Designing a minibinder against a PadR family transcriptional regulator

A lone tryptophan, carried on a loop, stands out among the tyrosines and basic residues of this site on a PadR family transcriptional regulator. The binder is a 79-residue miniprotein with three helices. Every structure and change in binding described here is computed, not measured.

Target sequence: MKQRGRPVSSQIRQNIVEILYFLGKGYGYDIYKHYVGIFPKVTMRSIYYHLRKGVELGEFEIEKVEKEKGDYSWGEMAEKVYYRLGRSASPKGDARVKKAVKDAKA

Starting binder sequence: NEEEKERKISLIDEELKEMEKTFGEAYVDYLATQIFGAIDEDEDWQKEIAEKLEEVKKIFEGDKEEFEKHMNKILKILQ

The two are predicted to dock like this:
């Protein structure tokens, strides 16, 4: 039987796991916008905190930071930190999340 | 105390979302990453956010008037 890791503040982080499972990868603000459209609202701080925690626990991995092409009014190209599921993630395949992520892409 | 912290953080969230209209999603993500990504849950969270905002102000090269309008609102929330 597959052994699961212990959850710590796990519901918000598990919700992020589900979002990333269907999204593939995303940066923090993108994940935040999906989250508050699906689940009871949390702060941006909560999302960024749990992304960092998930990387520490192996539930998420940071893709290499790359320059984003764009015309930004503030002068510098933004560097986006993208997250994807890591080896410790246990996505359930929540149908509600699947539908919501697919609808946002449409 | 926890209620006031949540209220202040929610107000900062709203201001960052408002900045999307002028500066775009990528900049909102950059700011949120800078001010929230490294901050632990502790009693000095207001000071840490303010310090990160001052660091961002030093490297900002865009429309300073609009940028500082938003930064001043966030700094006021932190007081």
């Amino acid at each position: 039987m597959k052994q699961r890791g212990r959850p710590v503040s796990s519901q918000i982080r598990q919700n992020i796991v589900e979002i990333l499972y269907f999204l593939g990868k995303g940066y923090g603000y993108d994940i935040y916008k999906h989250y508050v459209g699906i689940f009871p609202k949390v702060t941006m701080r909560s999302i960024y905190y749990h992304l960092r925690k998930g990387v520490e626990l192996g539930e998420f991995e940071i893709e290499k930071v790359e320059k984003e092409k764009g015309d930004y009014s503030w002068g510098e190209m933004a560097e986006k930190v993208y997250y994807r599921l890591g080896r410790s993630a246990s996505p359930k395949g929540d149908a509600r999340v699947k539908k919501a992520v697919k609808d946002a892409k449409a | 105390n926890e209620e006031e912290k949540e209220r202040k953080i929610s107000l900062i969230d709203e201001e960052l979302k408002e900045m999307e209209k002028t500066f775009g999603e990528a900049y909102v993500d950059y700011l949120a990453t800078q001010i929230f990504g490294a901050i632990d849950e502790d009693e000095d969270w207001q000071k840490e956010i303010a310090e990160k905002l001052e660091e961002v102000k030093k490297i900002f090269e865009g429309d300073k008037e609009e940028f500082e309008k938003h930064m001043n609102k966030i700094l006021k929330i932190l007081q």

At the start, the binder's helix 1 lies against target Thr43, Met44 and Arg45 and reaches Tyr29. Helix 2 runs from target Tyr27 and Tyr29 past Tyr48 to Arg52, and the end of helix 3 meets the target's tryptophan, Trp74. Each candidate is made from, and compared with, the best design so far, called the baseline.

1. In silico, the Asp13Phe, Ala26Val and Gly62Ile candidate's affinity declines relative to the baseline. In helix 1, Phe13 still touches target Met44 but cannot accept the hydrogen bond that aspartate takes from its backbone. Val26 adds packing from helix 2, while loop position 62 loses its backbone bond to target Trp74, and the binder shifts. The lost hydrogen bonds may outweigh the new packing, though no single mutation can be blamed.

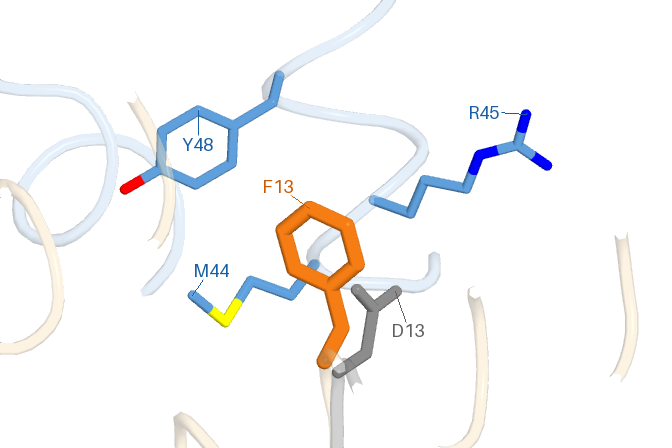
Asp13Phe near target Met44, Arg45 and Tyr48, with the old binder laid onto the new pose, the old side chain gray, the new one orange and target residues blue. Here and below, any dashes link polar atoms that lie close in one sampled model; the text goes by what most predictions agree on, which may be fewer bonds.

2. So, Ala26Glu versus the baseline: the candidate is predicted to bind tighter. Alanine in helix 2 only grazes target Ala78 and Lys80, whereas glutamate lies against Tyr72 and Lys80 and hydrogen bonds to Tyr72. A longer, acidic side chain plausibly suits the nearby lysine. Glu26 is carried forward.

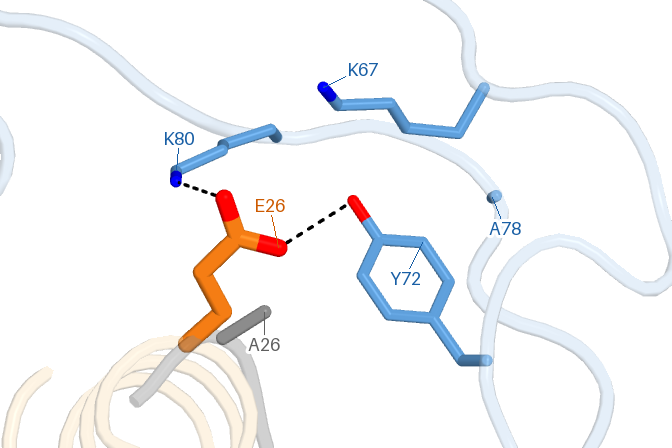
Ala26Glu with target Lys67, Tyr72, Ala78 and Lys80.

3. The model's output for Tyr27Lys is essentially unaltered binding. This helix 2 position trades contact with target Trp74 for contact with Tyr72, and binder Asp40 and Glu41 gain salt bridges to target arginines. The aromatic ring seems dispensable, but the baseline stays.

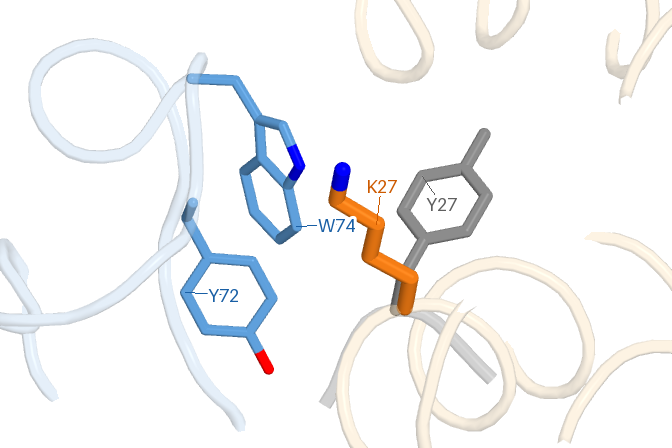
Binder Tyr27Lys beside target Tyr72 and Trp74.

4. Consider Asp13Glu with Glu25Pro: the pair is predicted to help binding. One methylene longer, Glu13 hydrogen bonds to the backbone of target Arg45 as well as Met44. Pro25 keeps packing against target Tyr29 but gives up a hydrogen bond to Tyr27 and a salt bridge to Lys33. Proline often fits near the start of a helix, as here in helix 2, so either mutation could contribute. Both join the baseline.

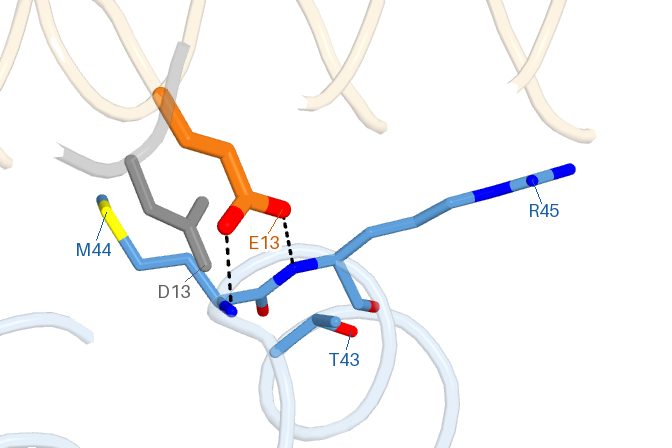
Asp13Glu with target Thr43, Met44 and Arg45.

5. Ile59Val against the baseline, in computed binding, is a tie. Isoleucine in helix 3 has no lasting contact with the target, and valine only brushes target Gly75, so trimming one carbon probably has little to disturb. Ile59 stays.

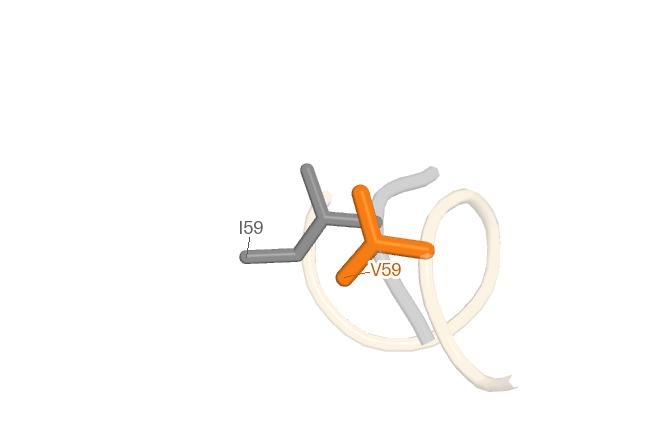
Ile59Val, with no target residue close enough to be drawn.

6. With Lys5Gln, Glu20Ile and Ile39Gln, modelled affinity falls below the baseline's. In helix 1, Gln5 removes a positive charge near target Arg45, while Ile20 still touches target Tyr29 but loses the hydrogen bond to it and the salt bridge to Lys33. In helix 2, Gln39 replaces packing against target Arg45 with a hydrogen bond, and binder Asp40 and Glu41 each lose a salt bridge. The missing charge pairs may explain the decline, and the set is dropped.

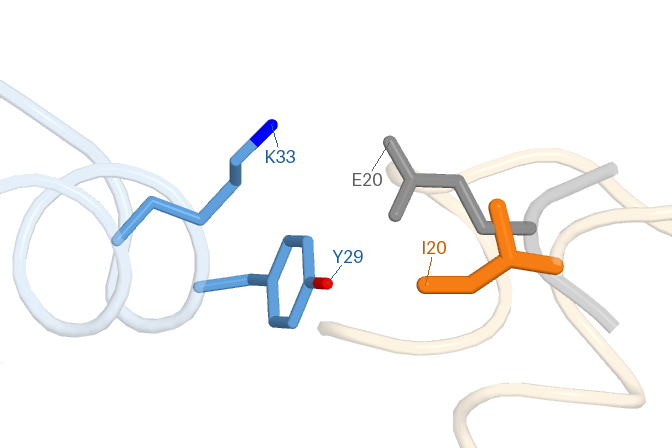
Glu20Ile beside target Tyr29 and Lys33.

7. So, Lys58Pro with Ile59Val versus the baseline: they are expected to bind about the same. Neither helix 3 position holds the target steadily beforehand, and afterward Val59 only skims target Trp74. Proline can disrupt a helix, but no net cost shows here. Neither mutation is kept.

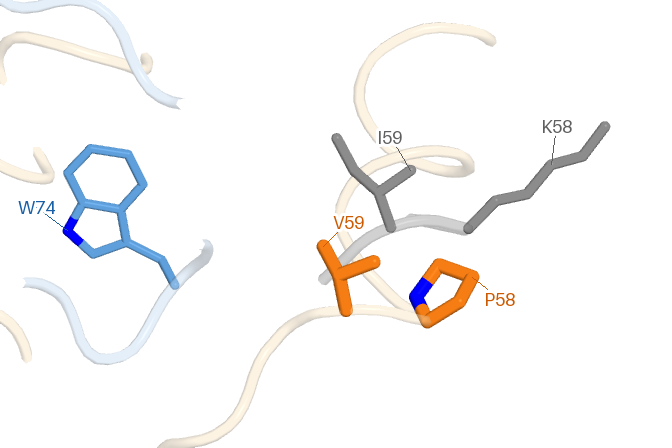
Lys58Pro and Ile59Val with target Trp74.

8. For Glu26Gln, the model returns much the same binding. In this baseline, Glu26 rests against target Tyr27 and Lys80 and forms a salt bridge with the lysine. Glutamine keeps the packing and exchanges the bridge for a hydrogen bond to target Tyr82, suggesting that reach and polarity matter more here than charge. Glu26 remains.

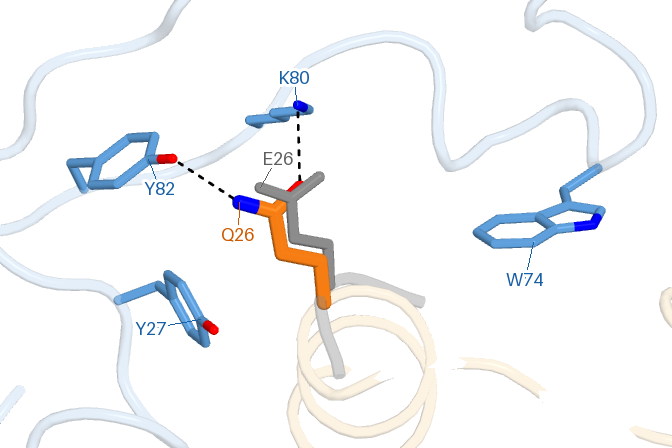
Glu26Gln among target Tyr27, Trp74, Lys80 and Tyr82.

9. Take Asp29Tyr, Ala32Ile and Gly37Gln, all in helix 2: together they hurt predicted binding severely. Binder Asp29 hydrogen bonds to the backbone of target Gly28 and Tyr29, and also to Tyr48. The new tyrosine loses all of these, bonding to target Asp30 instead. Ile32 adds bulk against target Tyr29, and position 37 stays at the fringe of target Arg52. Losing the aspartate's network is a likely cause, though this candidate does not isolate it. The baseline stands.

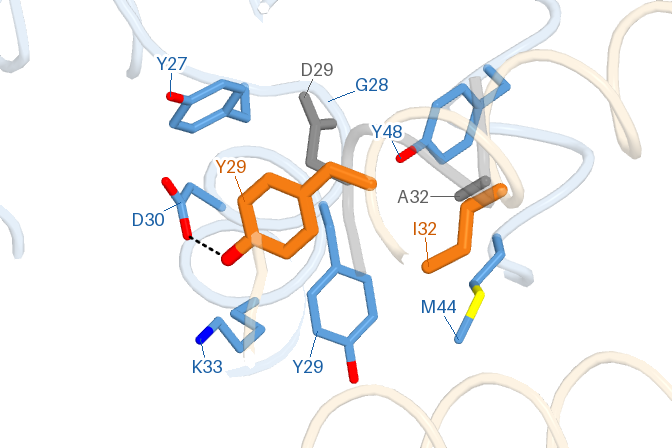
Asp29Tyr and Ala32Ile with target Tyr27, Gly28, Tyr29, Asp30 and Tyr48.

10. Lys17Arg, Val28Ile and Phe36Leu against the baseline give a predicted tie. In helix 1, Arg17 keeps lysine's packing against target Tyr32 and Met44 but not its hydrogen bond to Tyr32. In helix 2, Ile28 still meets target Tyr29, and Leu36 holds target Met44 and Tyr48 while releasing Arg45. Each mutation preserves the side chain's character, which may be why the set is tolerated. None is adopted.

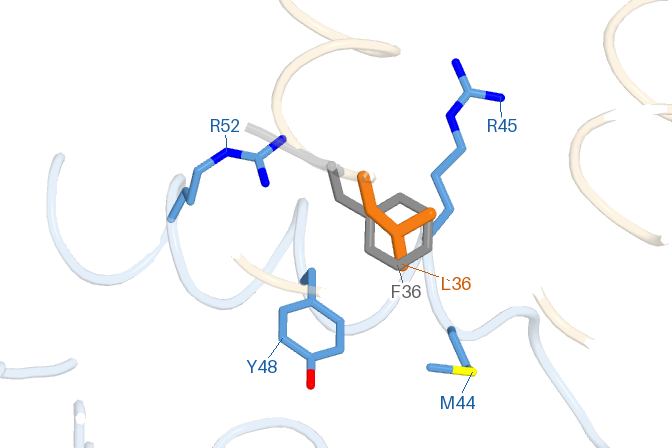
Phe36Leu with target Met44, Arg45, Tyr48 and Arg52.

11. In silico, the Thr33Arg and Asp40Lys candidate's affinity is on par with the baseline. In helix 2, Thr33 hardly reaches target Tyr48, whereas arginine lies against Tyr48 and Val81 and hydrogen bonds to the Glu79 backbone. Lys40 forfeits aspartate's salt bridges to target Arg45 and Arg52, as expected of a charge reversal. A gain and a loss may be cancelling, and neither mutation is kept.

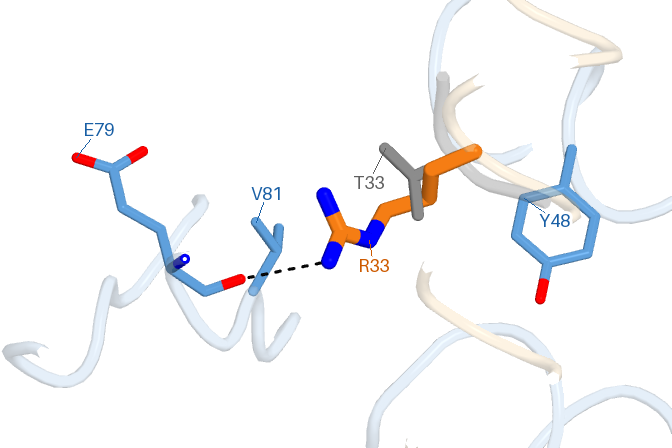
Thr33Arg with target Tyr48, Glu79 and Val81.

12. So, Glu13His versus the baseline: the candidate is predicted to bind more weakly. Histidine hydrogen bonds to target Tyr32 in place of the Met44 and Arg45 backbone, and binder Lys17 loses its hold on Tyr32 and Met44. A carboxylate can accept bonds from neighboring backbone amides at once, which the ring apparently cannot match. Glu13 stays.

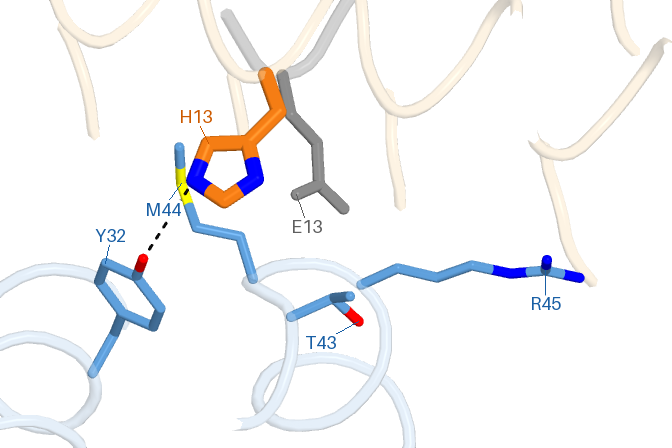
Glu13His with target Tyr32, Thr43, Met44 and Arg45.

13. The model's output for Tyr27Lys, Thr33Gln and Gly37Lys is improved binding. Binder position 27 lets go of target Trp74, but two other helix 2 positions move from glancing contact to packing: Gln33 against target Tyr48 and Val81, and Lys37 against Arg52, despite the like charge. Since Tyr27Lys alone is neutral on an earlier baseline, the longer side chains at 33 and 37 are the likelier contributors, though neither is isolated. All three are carried forward.

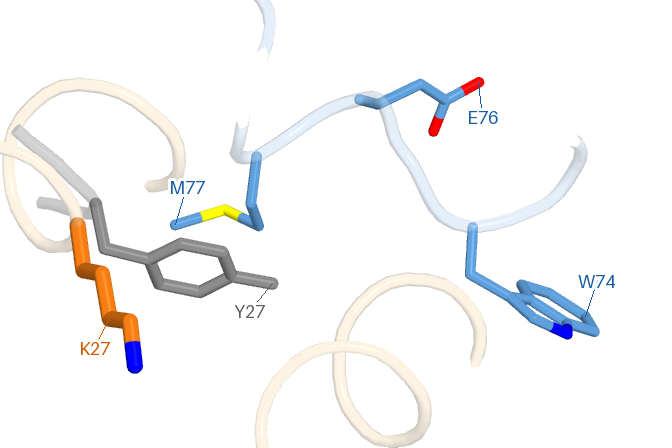
Binder Tyr27Lys with target Trp74, Glu76 and Met77.

14. Now consider Glu20Trp with Phe36Asp: the pair is predicted to hurt binding greatly. Trp20 spreads over target Tyr29, Met44 and Tyr48 but lacks glutamate's hydrogen bond to Tyr29 and salt bridge to Lys33. Asp36 pairs with target Arg45 and Arg52 yet abandons Met44, and binder Asp40 loses its bridge to Arg45. Each position may now have unsuitable chemistry, a bulky ring at a polar spot and a charge at a greasy one. Both are discarded.

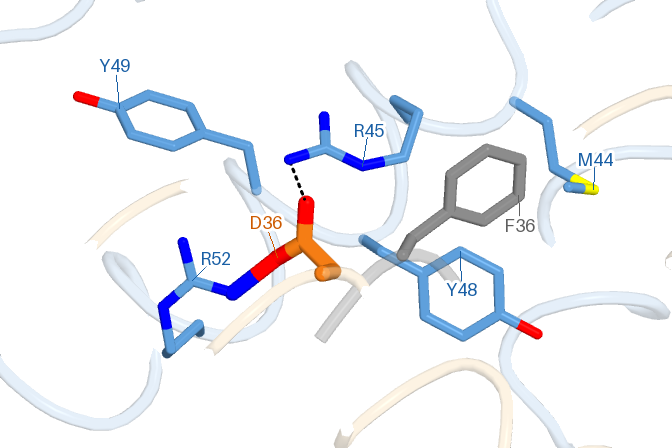
Phe36Asp with target Met44, Arg45, Tyr48, Tyr49 and Arg52.

15. Pro25Lys against the baseline comes out level in computed binding. Lysine keeps proline's contacts with target Tyr27 and Tyr29 and adds a salt bridge to Asp30. The bridge may only repay the cost of desolvating and ordering a flexible side chain. Pro25 remains.

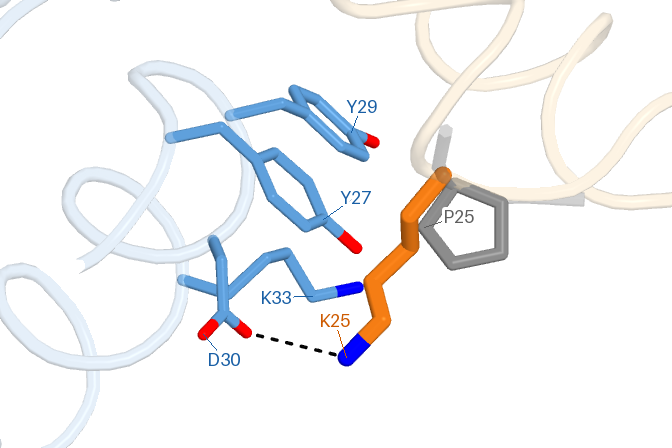
Pro25Lys with target Tyr27, Tyr29, Asp30 and Lys33.

16. With Asp29Ile, modelled affinity drops far below the baseline's. Isoleucine touches only target Tyr27, and its hydrocarbon side chain cannot make aspartate's hydrogen bonds to Gly28, Tyr29 and Tyr48. Binder Glu20 also loses its polar links to target Tyr29 and Lys33. This lone mutation ties the loss to position 29 and suggests that Asp29, which is retained, also steadies neighboring contacts.

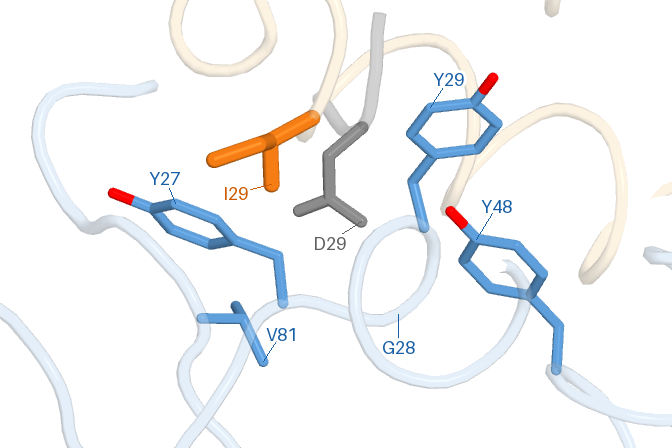
Asp29Ile with target Tyr27, Gly28, Tyr29, Tyr48 and Val81.

17. So, Glu13Asn, Asp29Tyr and Ile59Leu versus the baseline: the candidate is predicted to bind far more weakly. Asn13 keeps only the contact with target Thr43, and the new tyrosine lies against target Gly28, Tyr29, Tyr32 and Met44 without hydrogen bonding. Leu59 touches target Trp74 and Met77, as isoleucine does in this baseline. The binder shifts, plausibly because both acids that grip the target's backbone are gone. The mutations are not kept.

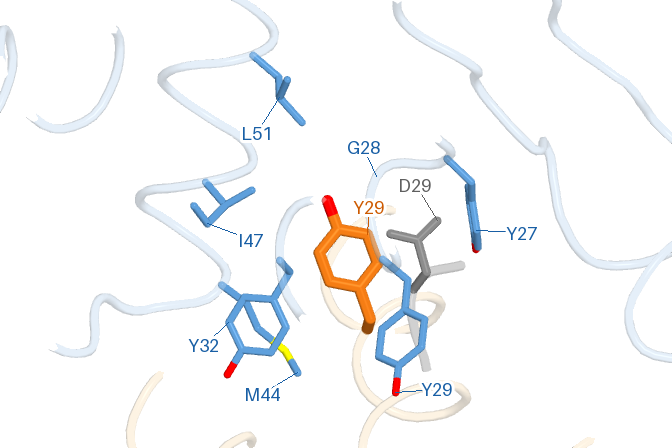
Asp29Tyr with target Tyr27, Gly28, Tyr29, Tyr32 and Met44.

The best design overall is candidate 13, which carries Asp13Glu, Glu25Pro, Ala26Glu, Tyr27Lys, Thr33Gln and Gly37Lys. It is predicted to bind far better than the starting design, and its interface is modelled with confidence.

Final binder sequence: NEEEKERKISLIEEELKEMEKTFGPEKVDYLAQQIFKAIDEDEDWQKEIAEKLEEVKKIFEGDKEEFEKHMNKILKILQ

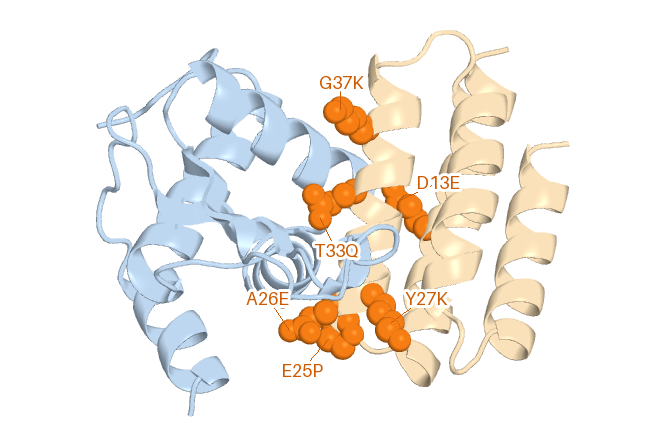
The whole final complex, with the target pale blue, the binder pale orange and side chains that differ from the start as orange spheres.

The predictions favor a binder that offers carboxylates to the target's backbone in two places: Asp29 to target Gly28 and Tyr29, with a further bond to Tyr48, and Glu13 to target Met44 and Arg45. These have the clearest support, since a single replacement at either weakens computed binding. Evidence from combined mutations also favors an acid at binder position 20, facing target Tyr29 and Lys33, and a hydrophobic side chain at 36, phenylalanine or leucine, against target Met44 and Tyr48.

Around this core, the predictions favor side chains long enough to reach the target: glutamate or glutamine at 26 beside target Lys80, and probably glutamine at 33 and lysine at 37. Binder positions 25, 27, 58 and 59 tolerate some variation. The changes to avoid are hydrophobic or aromatic replacements for the acids at 13, 20 and 29, and probably a charge at 36. In these models, extra packing or a new salt bridge does not make up for losing the core contacts.